Designing a Minibinder for a Chloroflexota NUDIX Domain Protein

A lone tryptophan marked one edge of the site, on a helix beside a stretch of largely hydrophobic strands. The target was a NUDIX domain-containing protein from Chloroflexota, or possibly one domain of it, and the binder had 67 residues and three helices. All structures and effects on binding were computed, from a structure prediction model's assessment of the interface, and none was measured.

Target: MIPRTLCFITYGDEVLLLKGAPDKRIWANRYNGIGGHIERGEEIWTAARREIREETGLEVTDLRLRGIVHVDAGDPQRGVLLFVFTARSPTRQVSPSQEGTLVWVPWQDALHLDLVEDLPTLLPRLFQGPENAPPFLAHYRYDDQDRLVITFADL

Starting binder: SSSSSEEERIEIAEQFIEYPGAIEIIEEMLQEAIEQTDDEVAKEDYRSFLELLDQMIEAYEKYEEEQ

Predicted starting complex, target first:
């Protein structure tokens, strides 16, 4: 089981997304949140802040764990545990990223971008509603037609 | 706040139980994270997820008893 972070950073009503560089093997020219692997022995919250600082230069506030996702790859030894966070930034000023292009966009407008496959479902879950979405557990799998199936639970 | 229906909790419990050890791994990581951090917001969030896991498992066990 491979632990990873996925972070959605906000400034006002905008969320920070990363458009993957054209030479990315998986995310080329697609928009995703900020994240990466949790290192061996690394605390989950520490990993989220480290990835945010490394990829954006931001020192965020109000970092909250919003969801835990089991990404079922069909192989028991290759599953991913994805820790989904939100955070707030005091500024829009970001450092250049070698992974791609950072953009601030209202989360509703993000739904019109070429998002990575799970974001059209995640972004409304995280941001639609009055202040904070309830925490969730989720399972990702692919059906017989290779379509992503997401199942949620929350409190 | 809204919570999952019992049916949704049962479905997710089945998916996690079908994947051997996923629940135990998540619980172990959350317990270890609580011990490693001194951030009270982090602890609050980790505990909320342990509670959600417990509710999911409880719903599944009750469903199994009724079958």
């Amino acid at each position: 089981m491979i632990p990873r972070t996925l972070c959605f950073i906000t400034y006002g009503d905008e969320v920070l997304l990363l458009k993957g560089a054209p030479d990315k093997r998986i995310w080329a020219n697609r928009y995703n949140g900020i994240g990466g692997h949790i290192e061996r022995g690394e605390e989950i919250w520490t990993a989220a802040r480290r990835e945010i600082r490394e990829e954006t230069g931001l020192e965020v506030t109000d970092l909250r764990l919003r969801g835990i996702v089991h990404v079922d790859a069909g192989d028991p030894q290759r599953g991913v545990l994805l820790f989904v966070f939100t955070a707030r930034s005091p500024t829009r000023q970001v450092s250049p990223s070698q992974e791609g292009t950072l953009v601030w966009v209202p989360w509703q407008d993000a739904l019109h971008l070429d998002l990575v496959e799970d974001l059209p479902t995640l972004l409304p879950r995280l941001f639609q509603g009055p202040e904070n979405a309830p925490p969730f557990l989720a399972h990702y799998r692919y059906d017989d037609q290779d379509r992503l199936v997401i199942t949620f639970a929350d409190l | 706040s809204s919570s999952s229906s019992e049916e949704e909790r049962i479905e997710i419990a089945e998916q996690f139980i079908e994947y051997p050890g996923a629940i135990e791994i998540i619980e172990e990581m959350l317990q270890e994270a609580i011990e490693q951090t001194d951030d009270e917001v982090a602890k609050e969030d980790y505990r909320s997820f342990l509670e959600l896991l417990d509710q999911m498992i409880e719903a599944y066990e009750k469903y199994e008893e009724e079958q």

Every change was made in the binder. Each variant was built on and compared with the incumbent, the best design so far.

1. Gln36Pro with Phe49Met ranked level with the starting design, which remained the incumbent. Proline still touched the target's Glu43. Methionine lost the ring's contacts with target Leu65 and Arg66 but kept Ile68, Pro135 and Leu137, suggesting that a flexible hydrophobic chain could serve this patch.

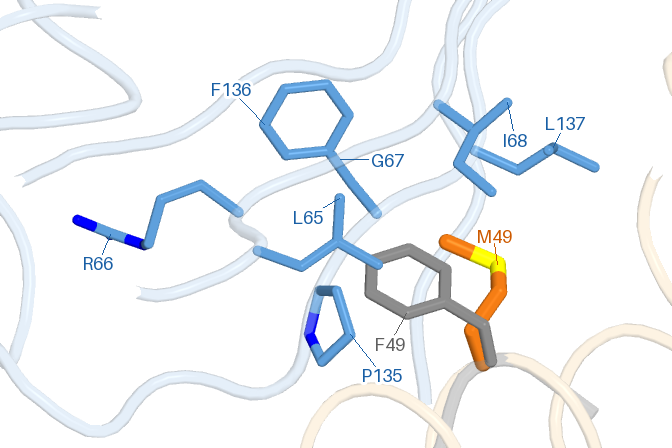
Phe49Met beside target Leu65, Ile68, Pro135 and Leu137, with the old side chain gray, the new one orange and target residues blue. Throughout, dashed lines are the polar contacts of just the one model drawn; the text counts only contacts that most of the models share.

2. Phe16Ile with Leu30Lys ranked far lower and was discarded. No reliable pose emerged. Phe16 had rested on the target's His70 and Leu30 on its Ile68; a charge against that isoleucine was plausibly costly, though the β-branched residue at 16 may also have contributed.

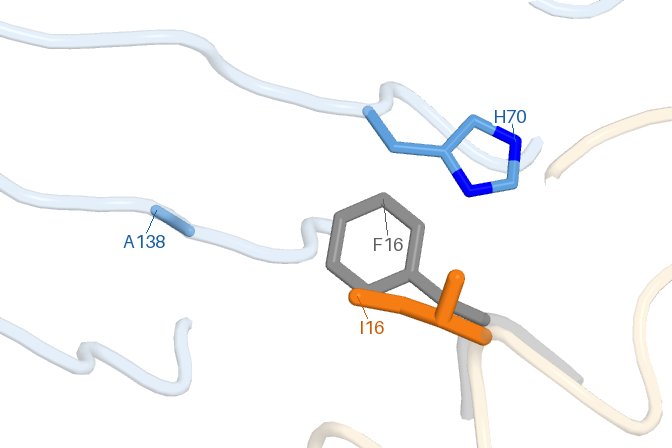
Phe16Ile, overlaid on the earlier pose, with target His70 and Ala138.

3. Phe16Leu with Glu64Lys left predicted binding essentially unchanged, and the incumbent stayed. Leucine preserved the packing on target His70, so an aromatic ring seemed unnecessary there. Binder position 64 had no stable target contact with either charge.

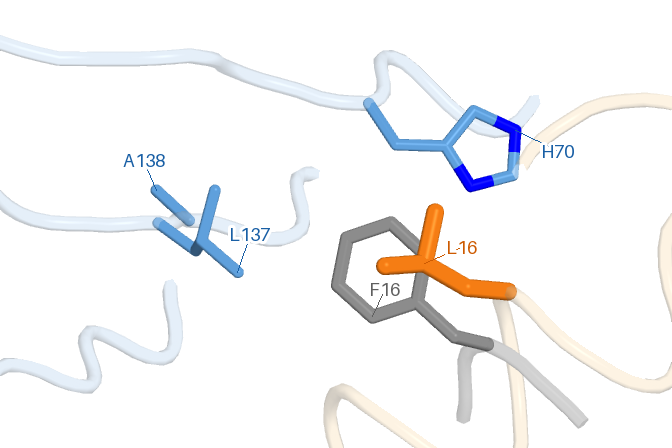
Phe16Leu with target His70, Leu137 and Ala138.

4. Ile26Thr, Tyr46His and Phe49Thr together underperformed badly in silico and were dropped. Thr26 only grazed the target's Ile68 and Leu81, His46 lost Ile44, and Thr49 retained only Ile68. Smaller, more polar side chains probably left this hydrophobic surface poorly covered, though no single change could be blamed.

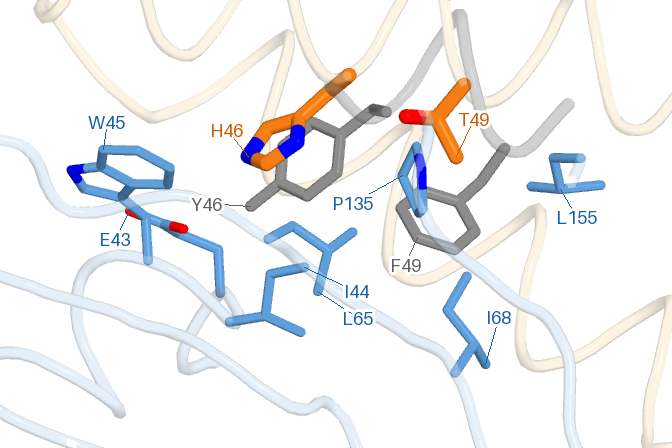
Phe49Thr and Tyr46His with target Ile44, Leu65, Ile68 and Pro135.

5. With Glu11Tyr, Tyr46Trp and Leu52Glu, predicted binding was much weaker, and none was kept. The binder could not be placed confidently. Glu11 had touched target Thr151, Tyr46 had covered Ile44 and Leu65, and Leu52 had met Phe136, Leu137, Asp154 and Leu155. A carboxylate among those hydrophobic and acidic neighbors was one likely liability, and the bulk of tryptophan another.

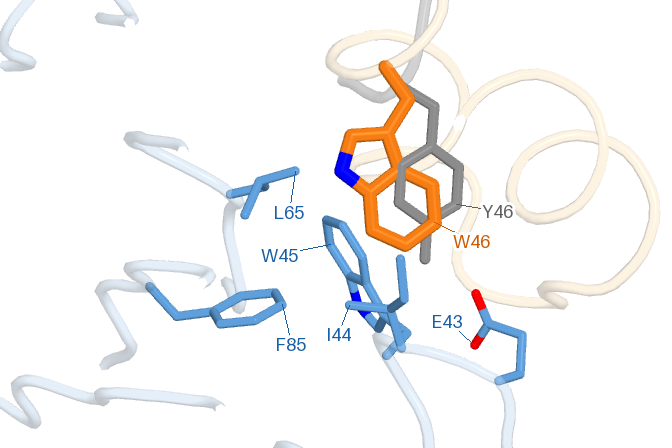
Tyr46Trp, overlaid on the earlier pose, with target Ile44, Trp45 and Leu65.

6. Tyr46Phe with Leu52Ser also ranked far lower and was set aside. The pose was again uncertain. Phenylalanine removed only a hydroxyl, whereas serine removed most of the side chain that had covered target Leu137 and Leu155, making position 52 the stronger suspect.

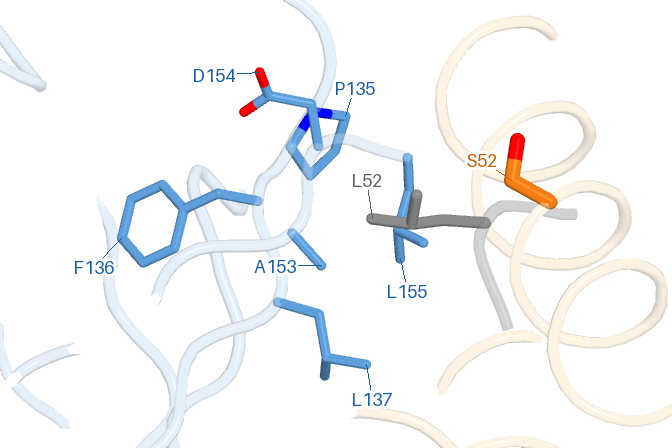
Leu52Ser with target Phe136, Leu137, Asp154 and Leu155.

7. For Ser2Phe, Asp45Gln and Phe49Ala, the predicted effect was neutral, leaving the incumbent in place. Phe2 stayed peripheral, and Ala49 touched only target Pro135. Gln45 kept the hydrogen bond to the target's Leu65 backbone but lost the salt bridge to Arg64, which now paired with binder Asp39. That exchange may have compensated, but the contacts did not explain why losing the Phe49 ring cost so little.

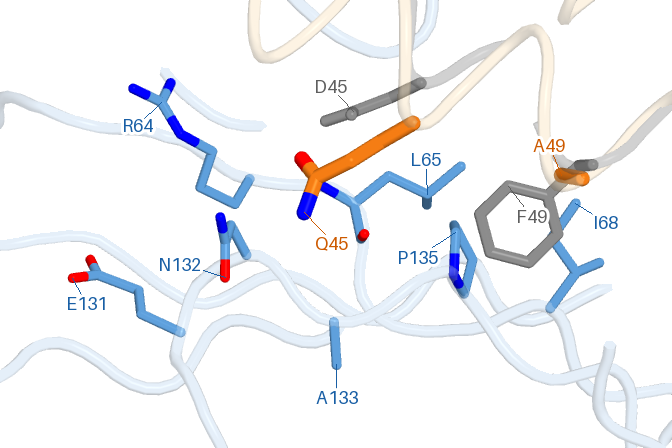
Phe49Ala and Asp45Gln with target Arg64, Leu65, Ile68 and Pro135.

8. The variant carrying Ile12Gln, Tyr46Phe and Phe49Tyr was predicted to bind much more weakly and was rejected. Phe46 retained its packing, and Tyr49 added hydrogen bonds to the target backbone at Arg66, Gly67 and Phe136. However, Gln12 largely lost isoleucine's hold on target Thr151, Phe152 and Ala153, and binder Ser4 lost its bonds to Asp154. Loosening of the first helix may have outweighed the new bonds.

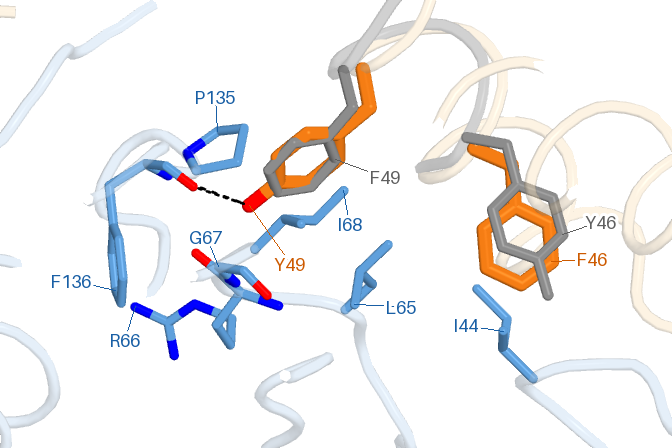
Phe49Tyr and Tyr46Phe with target Ile44, Leu65, Arg66, Gly67 and Phe136.

9. Val41Gln with Asp45Thr had a strongly negative predicted effect and was not retained. No dependable pose was found. Both original residues had engaged the target's Arg64. Since variant 7 had tolerated glutamine at 45, the lost charge seemed an incomplete explanation; threonine's short, branched shape or the loss of Val41 may have mattered.

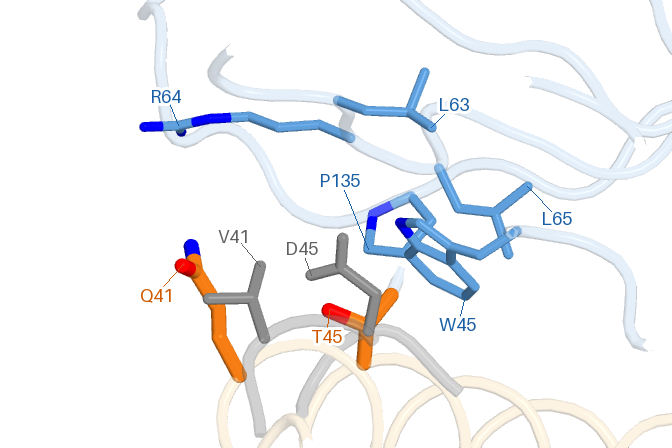
Asp45Thr and Val41Gln with target Trp45, Arg64 and Leu65.

10. Ala22Leu with Leu30Arg ranked far below the incumbent and was discarded. The model settled on no convincing pose. Ala22 had only brushed target Met1, while Leu30 had packed on Ile68. As in variant 2, a positive charge at 30 accompanied the loss, suggesting that this contact needed a nonpolar side chain.

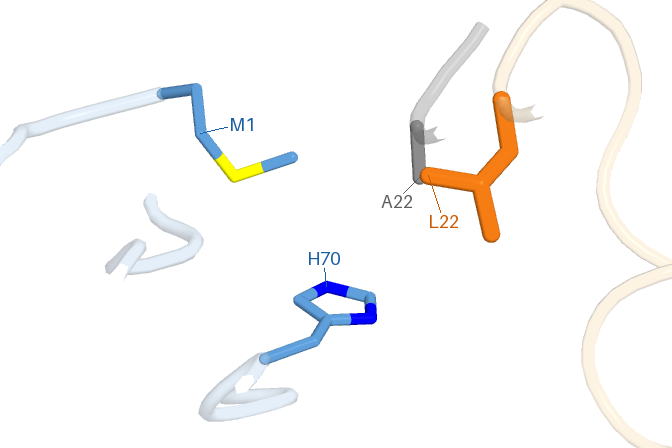
Ala22Leu, overlaid on the earlier pose, with target Met1 and His70.

11. Ser4Ile with Ala22Leu outperformed the starting design in silico and became the incumbent. Leu22 packed on the target's Met1 and His70, which alanine had scarcely or never reached, while Ile4 gave up serine's hydrogen bonds to Asp154. The added packing was the likelier source of the gain, although it was not tested alone. This result also pointed to Arg30 as the problem in variant 10.

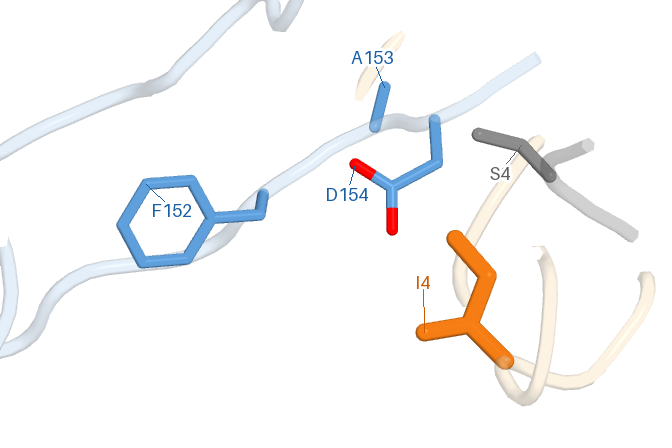
Ser4Ile, with the old binder overlaid on the new pose, beside target Phe152, Ala153 and Asp154.

12. Glu32Tyr with Val41Ile made no appreciable difference to predicted binding, so neither was adopted. Tyr32 packed on target Glu43 and hydrogen-bonded to the Gly41 backbone, and Ile41 met Arg64 as valine had. The extra contacts at this edge apparently added little.

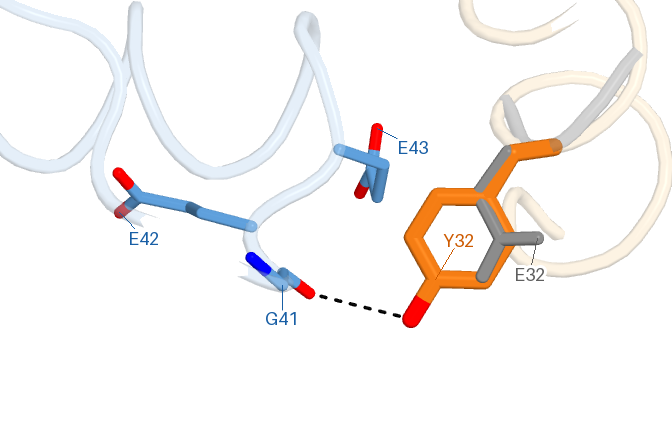
Glu32Tyr with target Gly41, Glu42 and Glu43.

13. Glu8Asn, Gln15Gly and Tyr19Glu together ranked higher, and all entered the new incumbent. Asn8 gained contact with target Thr151, and position 15 exchanged a side-chain hydrogen bond to His139 for a backbone bond to His70. Binder Glu11 formed a salt bridge with target Arg141, and Ile12 reached Leu137. Glu19 kept tyrosine's packing partners but lost its bonds to the target backbone and sat near the like-charged Asp72. Glycine may have let the first helix settle closer, although the changes were not separated.

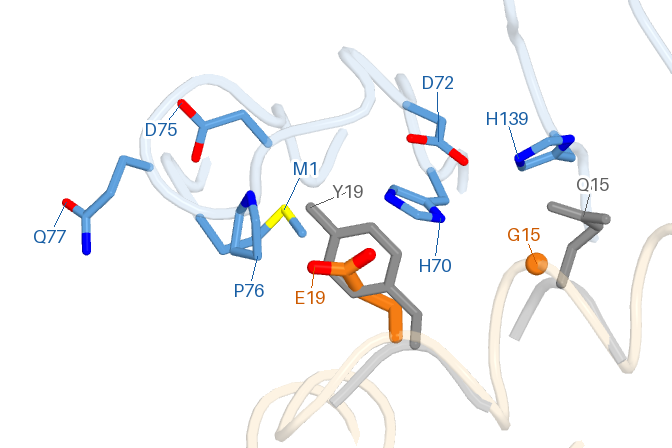
Tyr19Glu and Gln15Gly with target Met1, His70, Asp72, Pro76 and His139.

14. With Arg9Ala, Ile26Leu and Gln55Arg, predicted binding was weaker, and the incumbent stood. Ala9 remained marginal, Leu26 added target Phe83 to Ile68 and Leu81, and Arg55 packed on Leu155. Meanwhile, binder Ile12 lost target His139, and Phe16 lost Val69 and Leu137, so the gains may have come at the expense of the first helix's fit.

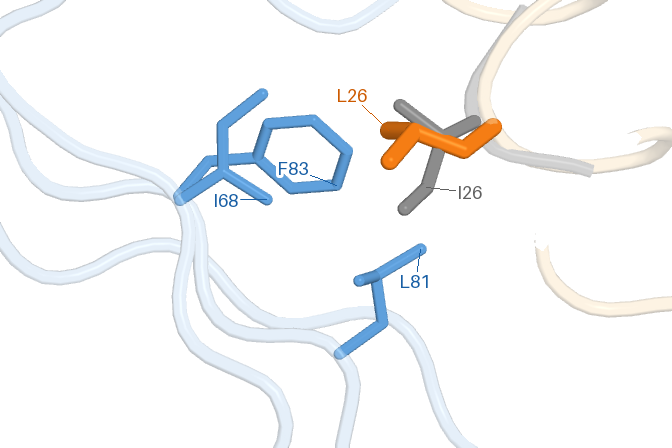
Ile26Leu with target Ile68, Leu81 and Phe83.

15. Asn8Pro, Phe16Thr and Asp39Gly underperformed by a wide margin in silico and were dropped. No trustworthy pose resulted. Asn8 had touched target Thr151, and Asp39 had only skimmed Trp45, but Phe16 had by then spanned Ile68, Val69, His70, Leu137 and Ala138. Threonine would probably have underfilled that surface, and proline may have distorted the helix.

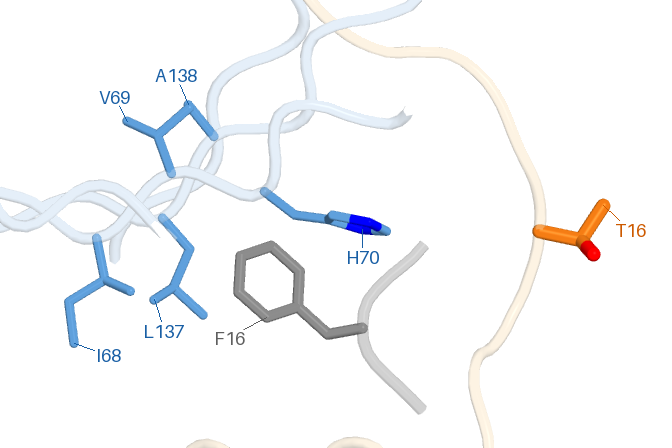
Phe16Thr, overlaid on the earlier pose, with target Ile68, Val69, His70, Leu137 and Ala138.

16. Ile12Val, Phe16Leu and Ala33Ser ranked about level with the incumbent, which was retained. Val12 kept target Leu137, Thr151 and Ala153, but Leu16 made only glancing contact with His70 and Leu137. Ser33 hydrogen-bonded to target Glu43 and the Ile44 backbone, perhaps offsetting the thinner packing.

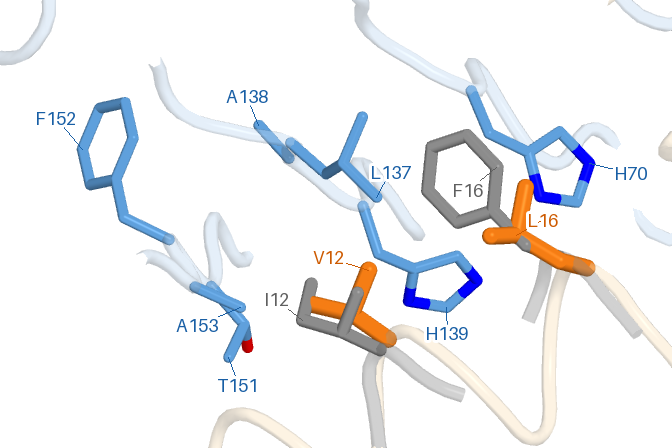
Ile12Val and Phe16Leu with target His70, Leu137, Thr151 and Ala153.

The best design was variant 13, carrying Ser4Ile, Glu8Asn, Gln15Gly, Tyr19Glu and Ala22Leu. It ranked far above the start, with a confidently predicted interface.

Final binder: SSSISEENRIEIAEGFIEEPGLIEIIEEMLQEAIEQTDDEVAKEDYRSFLELLDQMIEAYEKYEEEQ

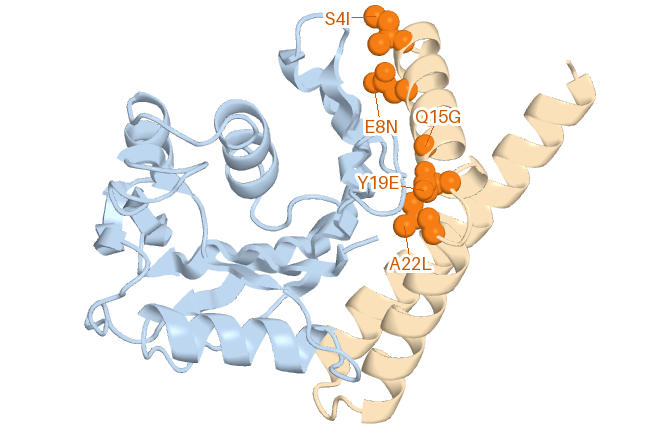
The final complex, with the target pale blue, the binder pale orange and side chains that differ from the start as orange spheres.

Overall, the predictions favored nonpolar coverage of the target's strands: isoleucine or valine at binder position 12 against Leu137 and Thr151 to Ala153, phenylalanine or leucine at 16 against His70, and leucine at 22 against Met1 and His70. They likewise favored Ile26 and Leu30 over target Ile68, and Leu52 against Leu137 and Leu155. Binder Met29 and Tyr46 covered target Ile44, while position 49, despite its broad contacts, tolerated methionine and even alanine.

Around this core, the favored design placed Gly15 against target His70, Glu11 against Arg141 and Asp45 against Arg64. Because changes always came in groups, these preferences remained inferences. The predictions argued against charge at 30, polar residues at 12, 26 and 52, β-branched residues at 16, and extra contacts gained while the first helix lost its packing.